Design review of a minibinder against a DUF4292 domain-containing protein from a Flavobacteriales bacterium

Target sequence: MNPTIHFLRSCRTWAAMSLVLLASGCLTIEENYTFKKDGSGTMEYVVDLSQMAEMMKSFGDGKDKGELMESGSGEKVAQLKHVDGVKKVKLKREKDGYVERISFAFADVAALNRALNVLMPDSTGVEQTFFTWEGATLVRTNNRYAEAMGKEMAGTDSTAADMAEVLKSMHYKYSFKFAKDISGAKLADGVTREDQGARELHLATDWSVIMKDPKALDLRITLGE

Starting binder sequence: SREKRKEKLEELKEKARKLLEEVDKLEKKSKDDDDKDFLKFIKIMLIPIIVIAIFIMFQFGLG

Backbone model:
Amino acid sequence: MNPTIHFLRSCRTWAAMSLVLLASGCLTIEENYTFKKDGSGTMEYVVDLSQMAEMMKSFGDGKDKGELMESGSGEKVAQLKHVDGVKKVKLKREKDGYVERISFAFADVAALNRALNVLMPDSTGVEQTFFTWEGATLVRTNNRYAEAMGKEMAGTDSTAADMAEVLKSMHYKYSFKFAKDISGAKLADGVTREDQGARELHLATDWSVIMKDPKALDLRITLGE
Amino acid sequence: SREKRKEKLEELKEKARKLLEEVDKLEKKSKDDDDKDFLKFIKIMLIPIIVIAIFIMFQFGLG
């Protein structure tokens, strides 16, 4: 008899919890953008680990869990406060720190791009353009996650299918609100529209798409008169 | 400190990776279908821990 297998069989509750966590989305990232008529706006960046919090408390040694889940958000907030055209920078921690929200106002899309280079750095240090206006069309062209994290997230050959399944449950949501009606949108492959209105668009994808495709976050949103 | 958090995250990642490898070996050695199914569930539970550790290390400047 294998003592390791015998010991692990007492964890049938864990199997049920895993299925619930996968169904509920164990990690959610949100990017929420609002664009005003004058080209200014606000952005909110949310990391929600609350669905995994109870599982992480059980796996770790308990007293270090809060420290492990803390991010470098304080340093990013401090950097954002020095970015030209960025104001009202806030960090809010909820649910014992398992939900973190960074928000700010930006004066124009150039300021938004500077802020995004702080929030989503890469190893090259080269500043990238995330958003541009092409007339009445908002264009996004950058996905830093594929380059920065893709190889670390691939897993081993023996667990590749299981890894892909978990990555599909890790949600990435992004939304846009405008001061004018939306007349059209062109979205990347694998992106779902979850909710929409005349002036707002709510999009979802997952990390199995984001990690593999440098164009996974590409979009074009055209505004009407 | 930031360096201590990075070390703790790497340690958690490696602990989970090693346990995942052990469970995978036990699954392959097992001849009982019920044991294999149970061990596969344990693998599925360990993978999110690895992914989230990697995400925090890179997304928030700890990598």

The site was largely helical and rich in methionine. The 63-residue binder laid its second helix along the target's Met52, Met149, Met153 and Val166, reaching strand residues Leu27, Ile29, Tyr45 and Val47. Its first helix covered the target's Phe59, and salt bridges formed with acidic target residues including Glu75 and Asp162.

All structures and outcomes were computed rather than measured, with each change judged from how a structure prediction model scored the interface. Each mutant was made from the best design so far, called the template. Replaced residues belong to the binder, and the residues they touched belong to the target.

1. The first mutant had methionine in place of Leu19, which grazed the target's Phe59, and arginine in place of Pro48, which lay against Met52 and Val166. It was a far better predicted binder and became the template. Met19 settled onto Phe59, while Arg48 kept proline's partners, added Leu22 and Cys26, and hydrogen-bonded to Ser169. Exchanging a mid-helix proline for a long side chain with a polar tip plausibly helped, though neither replacement was tested alone.

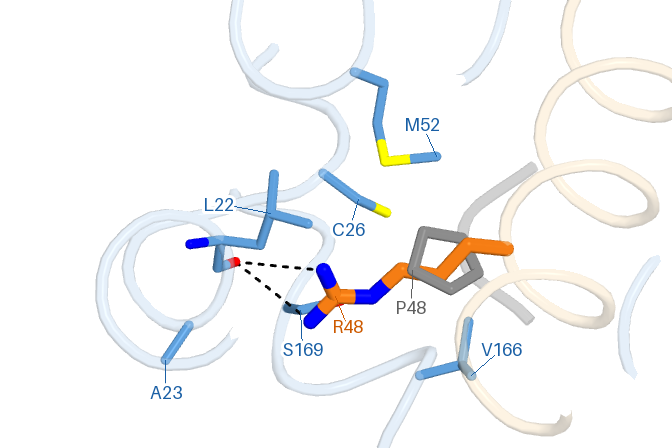
Arginine (new, orange) in place of Pro48 (old, gray), with target residues in blue, including Leu22, Cys26, Met52, Val166 and Ser169. Only one of the repeated predictions is pictured each time, with dashes for its possible hydrogen bonds; the text counts only contacts that most of the models share.

2. Alanine went in place of Phe55, which touched the target's Leu27, Ile29, Val47 and Met149, and valine in place of Phe58, which touched Tyr145, Ala148 and Met149. The mutant was inferior by the score and was dropped. Val58 retained its predecessor's partners, but Ala55 reached only Met149, suggesting that the cost lay in emptying the hydrophobic pocket against the strands.

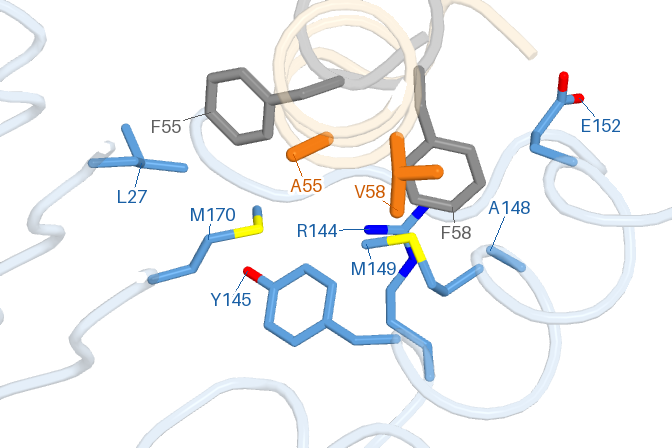
Alanine in place of Phe55 and valine in place of Phe58, with the target's Leu27, Tyr145, Ala148 and Met149.

3. This mutant carried phenylalanine in place of Lys15, which hydrogen-bonded to the backbone of the target's Phe59, and leucine in place of Phe60, which rested on Met69, Gly72, Ser73 and Lys76. Predicted binding hardly moved, and the template stayed. Phe15 found no lasting partner and Leu60 made only glancing contact. Gains elsewhere, including a salt bridge from binder Lys13 to target Glu152, may have compensated.

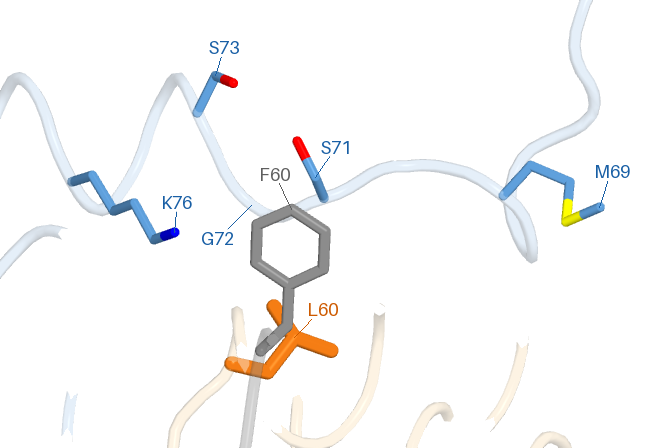
Leucine in place of Phe60, with the target's Met69, Gly72, Ser73 and Lys76.

4. Lysine was put in place of Ile47, which touched the target's Ser158, Asp162 and Val166, and asparagine in place of Gln59, which hydrogen-bonded to Tyr45 and Tyr145. The score was about level, so neither was kept. Lys47 paired with Asp162 as the binder's Lys43 lost that same partner, and Asn59 preserved the bonds to both tyrosines. The result probably reflected an even exchange.

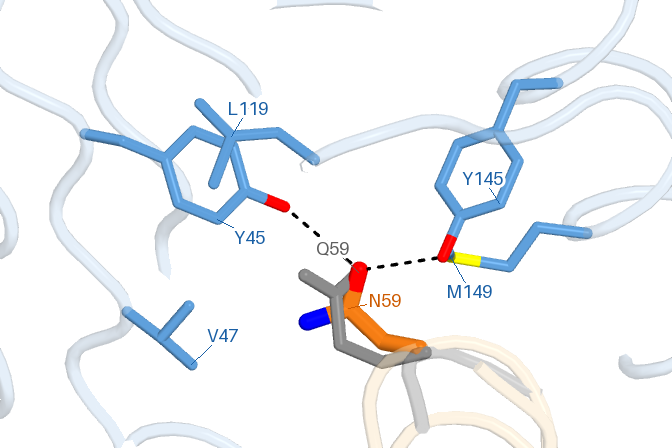
Asparagine in place of Gln59, with the target's Tyr45, Tyr145 and Met149.

5. Phenylalanine in place of Val51, which contacted the target's Met153, Met163, Val166 and Met170, was combined with valine in place of Phe58, which lay on Tyr145, Ala148 and Met149. This mutant was superior by the score and became the template. Phe51 sat against Met153, Leu167 and Met170, Val58 kept only Met149, and the binder's Phe55 gained Trp207. The ring may have filled the flexible methionine lining better, although its contribution was not isolated.

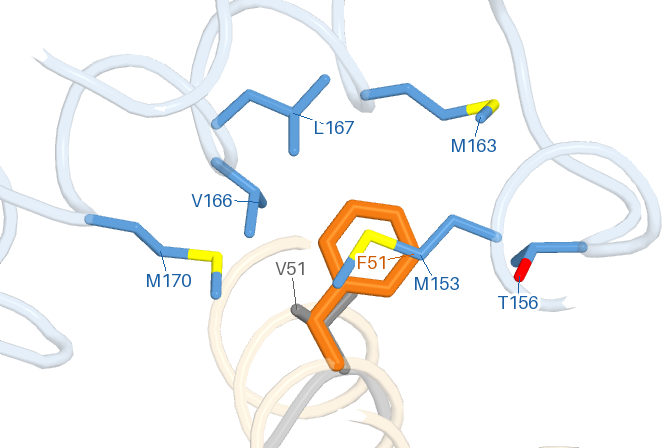
Phenylalanine in place of Val51, with the target's Met153, Leu167 and Met170.

6. Tryptophan stood in place of Leu46, a neighbour of the target's Phe59, and tyrosine in place of Phe55, which nestled among Leu27, Ile29, Val47, Tyr145, Met149 and Trp207. A poorer predicted binder resulted and was set aside. Trp46 had no stable contact, and Tyr55 hydrogen-bonded to Tyr45 but lost Val47 and Tyr145. The hydroxyl may have suited the greasy pocket badly, or the bulky tryptophan may have disturbed nearby packing.

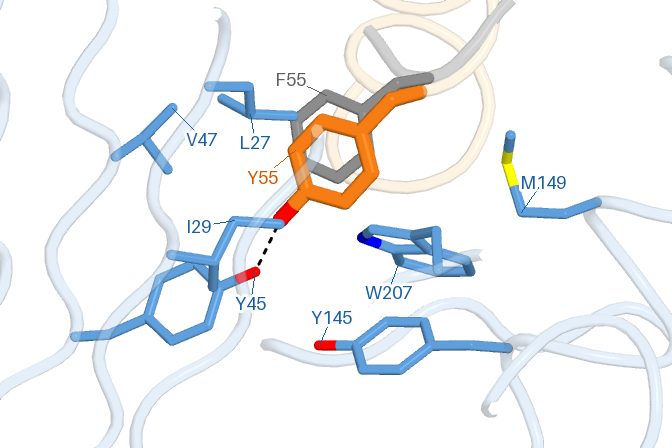
Tyrosine in place of Phe55, with the target's Leu27, Ile29, Tyr45, Val47 and Trp207.

7. The next mutant had leucine in place of Ile49, which touched the target's Met56 and Phe59, and methionine in place of Val58, which touched Met149. It proved inferior by the score, and the template held. Leu49 added Met52 and Met55, and Met58 added Ala148. The binder's Lys15 lost a salt bridge to Asp61, but the contacts offered no clear explanation for the decline.

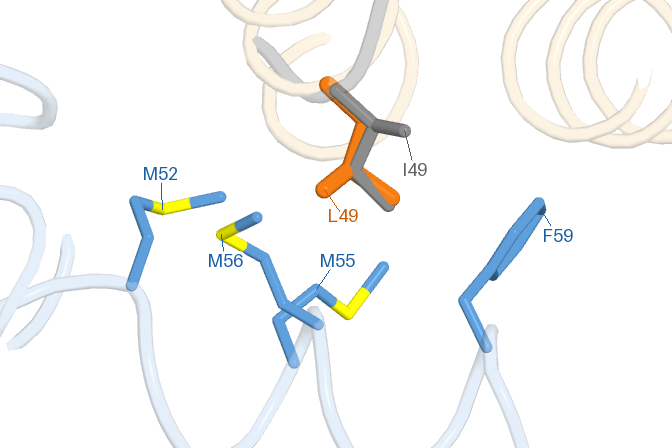
Leucine in place of Ile49, with the target's Met52, Met55, Met56 and Phe59.

8. Isoleucine was tried in place of both Arg48, which lay along the target's Cys26, Met52 and Val166 and bonded to Ser169, and Val58, which touched Met149. The mutant was a poorer predicted binder and was discarded. Ile48 gained Met55 and Met170 but lost Ser169, while Ile58 added Ala148. Position 48 may have needed a charged tip as well as a hydrocarbon stem, though Ile58 could also have contributed.

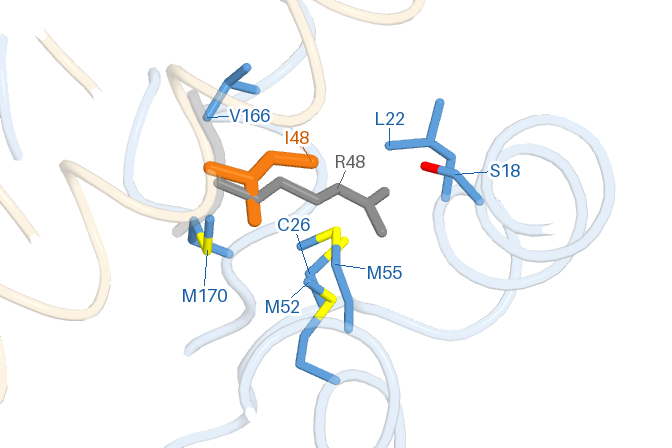
Isoleucine in place of Arg48, with the target's Cys26, Met52, Met55, Val166 and Met170.

9. Lysine went in place of both Phe51, which contacted the target's Met153, Leu167 and Met170, and Phe55, which occupied the pocket around Leu27, Ile29, Val47 and Trp207. By the score this mutant was far inferior, and it was rejected. The model could not place the binder reliably, most likely because two charges were costly to bury in so nonpolar a surface.

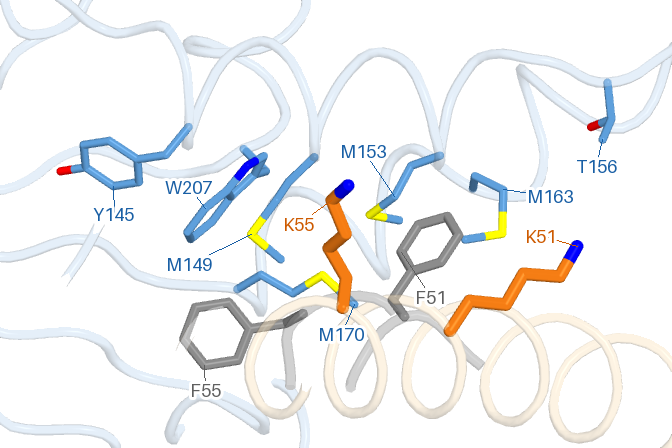
Lysine in place of Phe51 and Phe55, with the target's Met149, Met153, Met170 and Trp207.

10. Valine in place of Ile54, which touched the target's Met149, Glu152 and Met153, came with leucine in place of the terminal Gly63, which only brushed Glu152. The pair gave a better predicted binder and was carried forward. Val54 held the same partners with less bulk, and Leu63 leaned on Glu152. Either eased crowding or added cover at the edge could account for the gain.

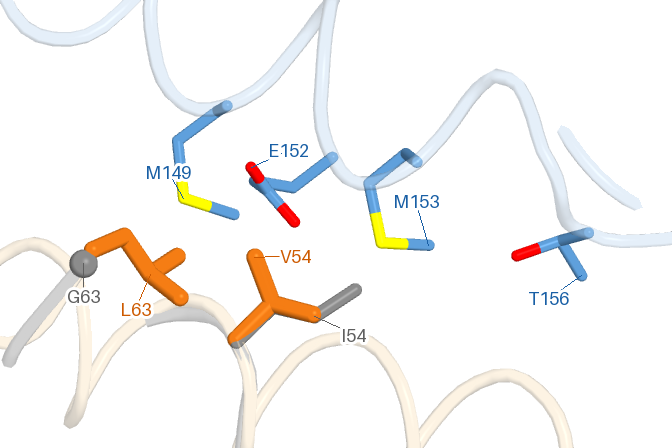
Valine in place of Ile54 and leucine in place of Gly63, with the target's Met149, Glu152 and Met153.

11. This mutant had leucine in place of Glu22, which touched the target's Thr4, and valine in place of Ile44, which lay on Asp162, Glu165 and Val166. It scored much like the template and was not adopted. Leu22 made no persistent contact, and Val44 lost Val166. New salt bridges, from binder Asp35 to target Arg9 and binder Arg48 to target Glu165, perhaps offset those losses.

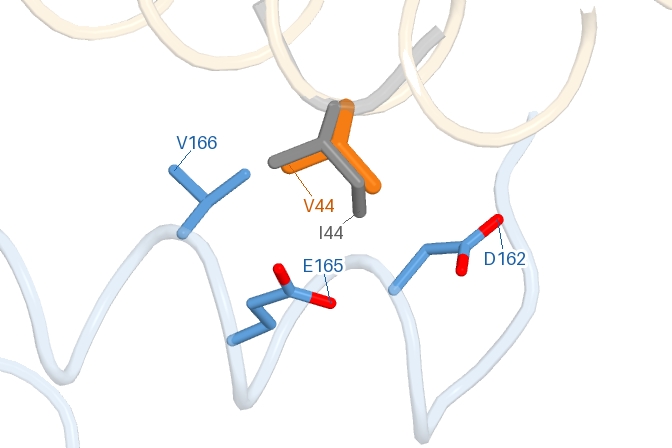
Valine in place of Ile44, with the target's Asp162, Glu165 and Val166.

12. Glutamate was put in place of Phe41, which rested on the target's Ala15 and Ser18, and lysine in place of Arg48, which touched Cys26, Val166 and Met170 and bonded to Ser169. Predicted binding was essentially unchanged, and the template remained. Glu41 had no regular partner, while Lys48 kept the nonpolar contacts and added Met52 without bonding to Ser169. Length and positive charge therefore seemed more important than that particular hydrogen bond.

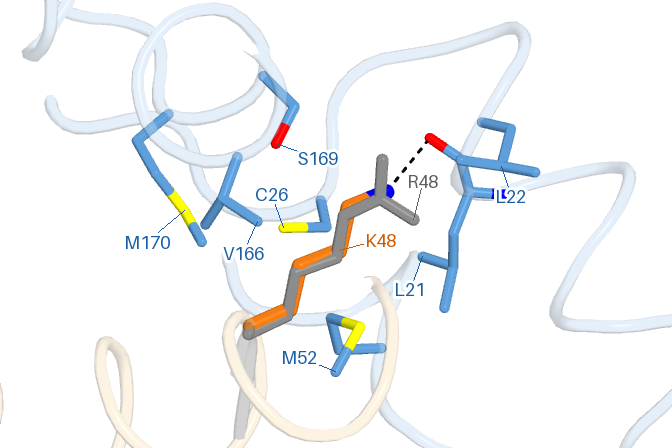
Lysine in place of Arg48, with the target's Cys26, Met52, Val166, Ser169 and Met170.

13. Arginine stood in place of Lys40, which formed a salt bridge with the target's Asp162, and leucine in place of Ile44, which touched Asp162, Glu165 and Val166. Superior by the score, this mutant became the template. Arg40 bridged both Asp162 and Glu165, and Leu44 kept isoleucine's partners. The broad guanidinium group plausibly suited the paired acids, though leucine's greater helix preference may also have helped.

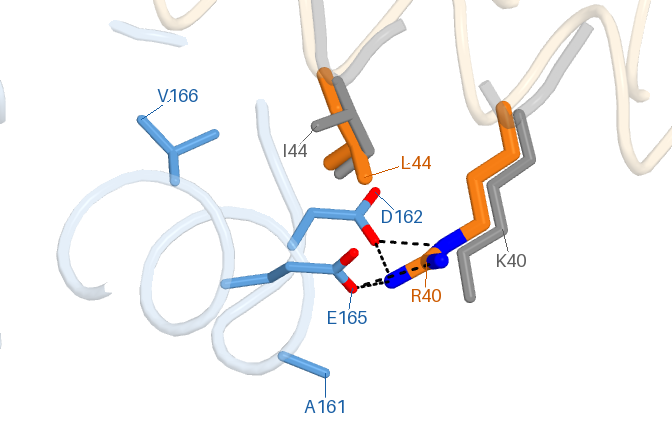
Arginine in place of Lys40 and leucine in place of Ile44, with the target's Asp162, Glu165 and Val166.

14. Glutamate went in place of both Phe38, which skimmed the target's Leu8, Cys11 and Ala15, and Phe41, which touched Ala15. The score barely changed, and the template was retained. Glu38 lay against Arg12, while Glu41 kept Ala15 and hydrogen-bonded to Ser18 but approached the like charge of Glu165. Both rings appeared dispensable for this interface.

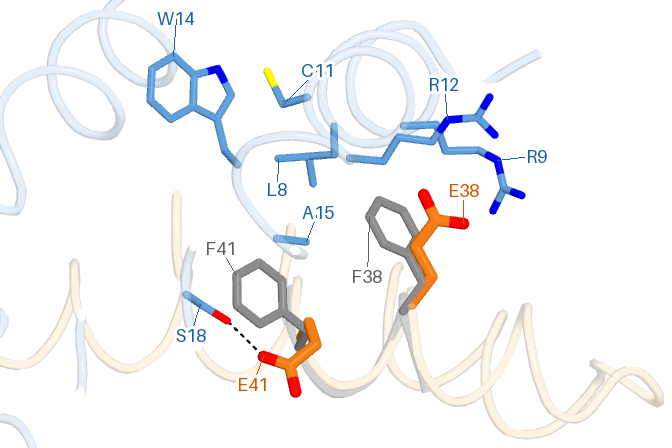
Glutamate in place of Phe38 and Phe41, with the target's Leu8, Cys11, Arg12, Ala15 and Ser18.

15. Aspartate in place of Met45, which contacted the target's Met52 and Met55, was paired with tyrosine in place of Phe60, which lay over Gly72, Ser73 and Lys76. The mutant was a comparable predicted binder and was not kept. Asp45 retained Met55 and hydrogen-bonded to Ser18, possibly making up for the loss of Met52. Tyr60 covered the same residues as phenylalanine.

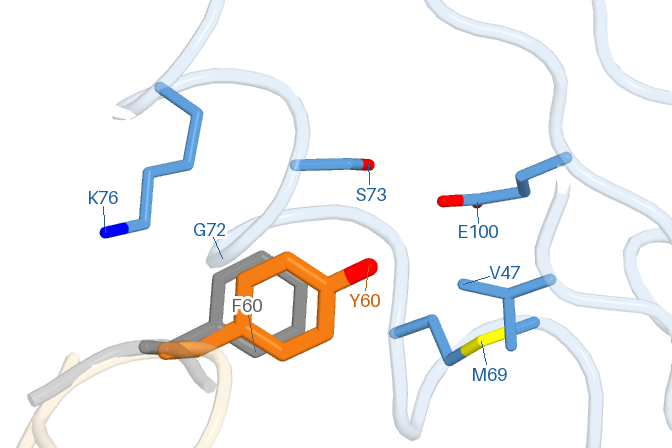
Tyrosine in place of Phe60, with the target's Gly72, Ser73 and Lys76.

16. This mutant carried glutamine in place of Met45, which touched the target's Met52 and Met55, and phenylalanine in place of Arg48, which contacted Cys26, Met52, Val166, Ser169 and Met170. It was a far poorer predicted binder and was dropped. Gln45 kept only Met55, and Phe48 lost Val166 and Ser169. Since position 45 had tolerated aspartate, the likelier cause was a rigid, uncharged ring where a flexible cation had been.

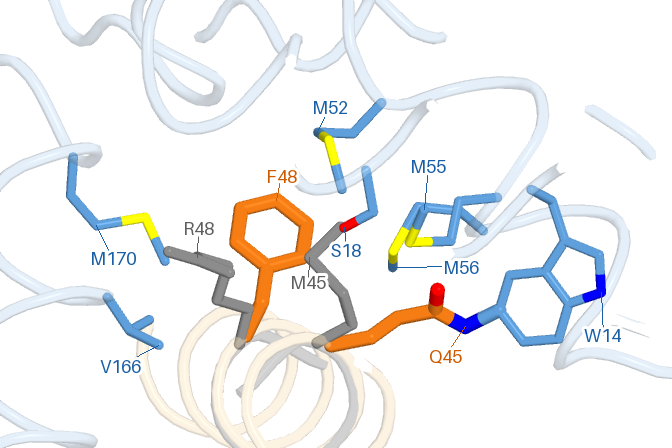
Glutamine in place of Met45 and phenylalanine in place of Arg48, with the target's Met52, Met55, Val166 and Met170.

17. Leucine was tried in place of both Arg2, which paired with the target's Glu75, and Arg17, which hydrogen-bonded to the backbone of Gly155. The score showed little difference, so the template stayed. Leu2 lost steady contact, Leu17 touched Thr156, and the binder's Lys8 gained a salt bridge to Asp64. These peripheral arginine contacts seemed easy to replace.

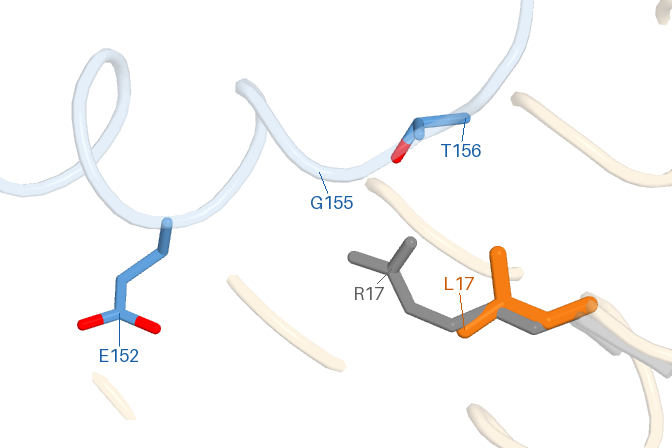
Leucine in place of Arg17, with the target's Glu152, Gly155 and Thr156.

18. Lysine went in place of Arg2, the partner of the target's Glu75, and leucine in place of Ile47, which touched Thr156, Met163 and Val166. Predicted binding was about the same, and neither replacement was kept. Lys2 scarcely reached Glu75, and Leu47 shifted to Ser158 and Asp162 while holding Val166. Position 47 apparently accommodated several shapes.

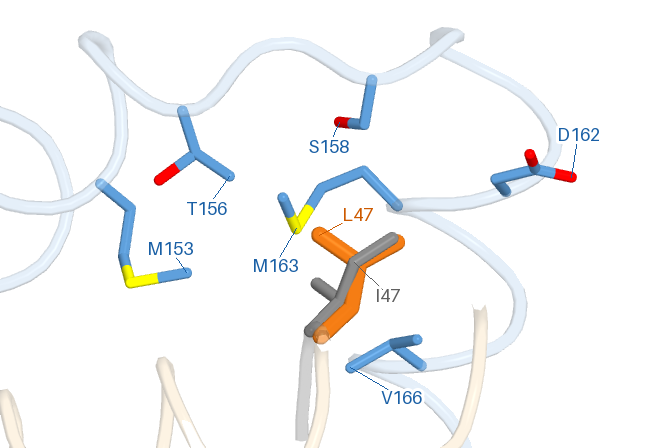
Leucine in place of Ile47, with the target's Thr156, Ser158, Asp162, Met163 and Val166.

The best design overall was mutant 13, a far better predicted binder than the start, with a confidently modelled interface. It had acquired Met19, Arg40, Leu44, Arg48, Phe51, Val54, Val58 and Leu63.

Final binder sequence: SREKRKEKLEELKEKARKMLEEVDKLEKKSKDDDDKDFLRFIKLMLIRIIFIAVFIMVQFGLL

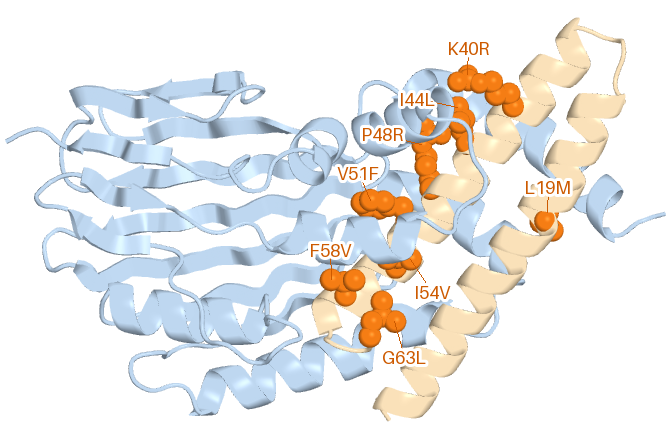
The whole final complex, with the target pale blue, the binder pale orange and side chains that differ from the start as orange spheres.

The predictions favored an interface carried by the binder's second helix, though paired replacements left each position's role an inference. At its core were phenylalanine at 55, against the target's Leu27, Ile29, Val47 and Trp207, and phenylalanine at 51, among Met153, Leu167 and Met170. Position 48 was best served by a long, positive side chain, either arginine or lysine. Arginine at 40 with leucine at 44 suited the target's Asp162 and Glu165, and methionine at 19, valine at 54 and 58, and leucine at 63 also accompanied gains. Binder positions 2, 15, 17, 22, 38, 41, 47 and 60 tolerated the changes tried, and either amide at 59 reached the target's Tyr45 and Tyr145.

The predictions most disfavored lysines at 51 and 55 together and, apparently, phenylalanine at 48. Proline or isoleucine at 48, alanine or tyrosine at 55, tryptophan at 46, leucine at 49 and enlargement of Val58 also appeared in poorer predicted binders. Extra hydrophobic contact alone was no guide: the favored pattern was aromatic rings in the nonpolar core, with flexible positive side chains toward the acidic rim.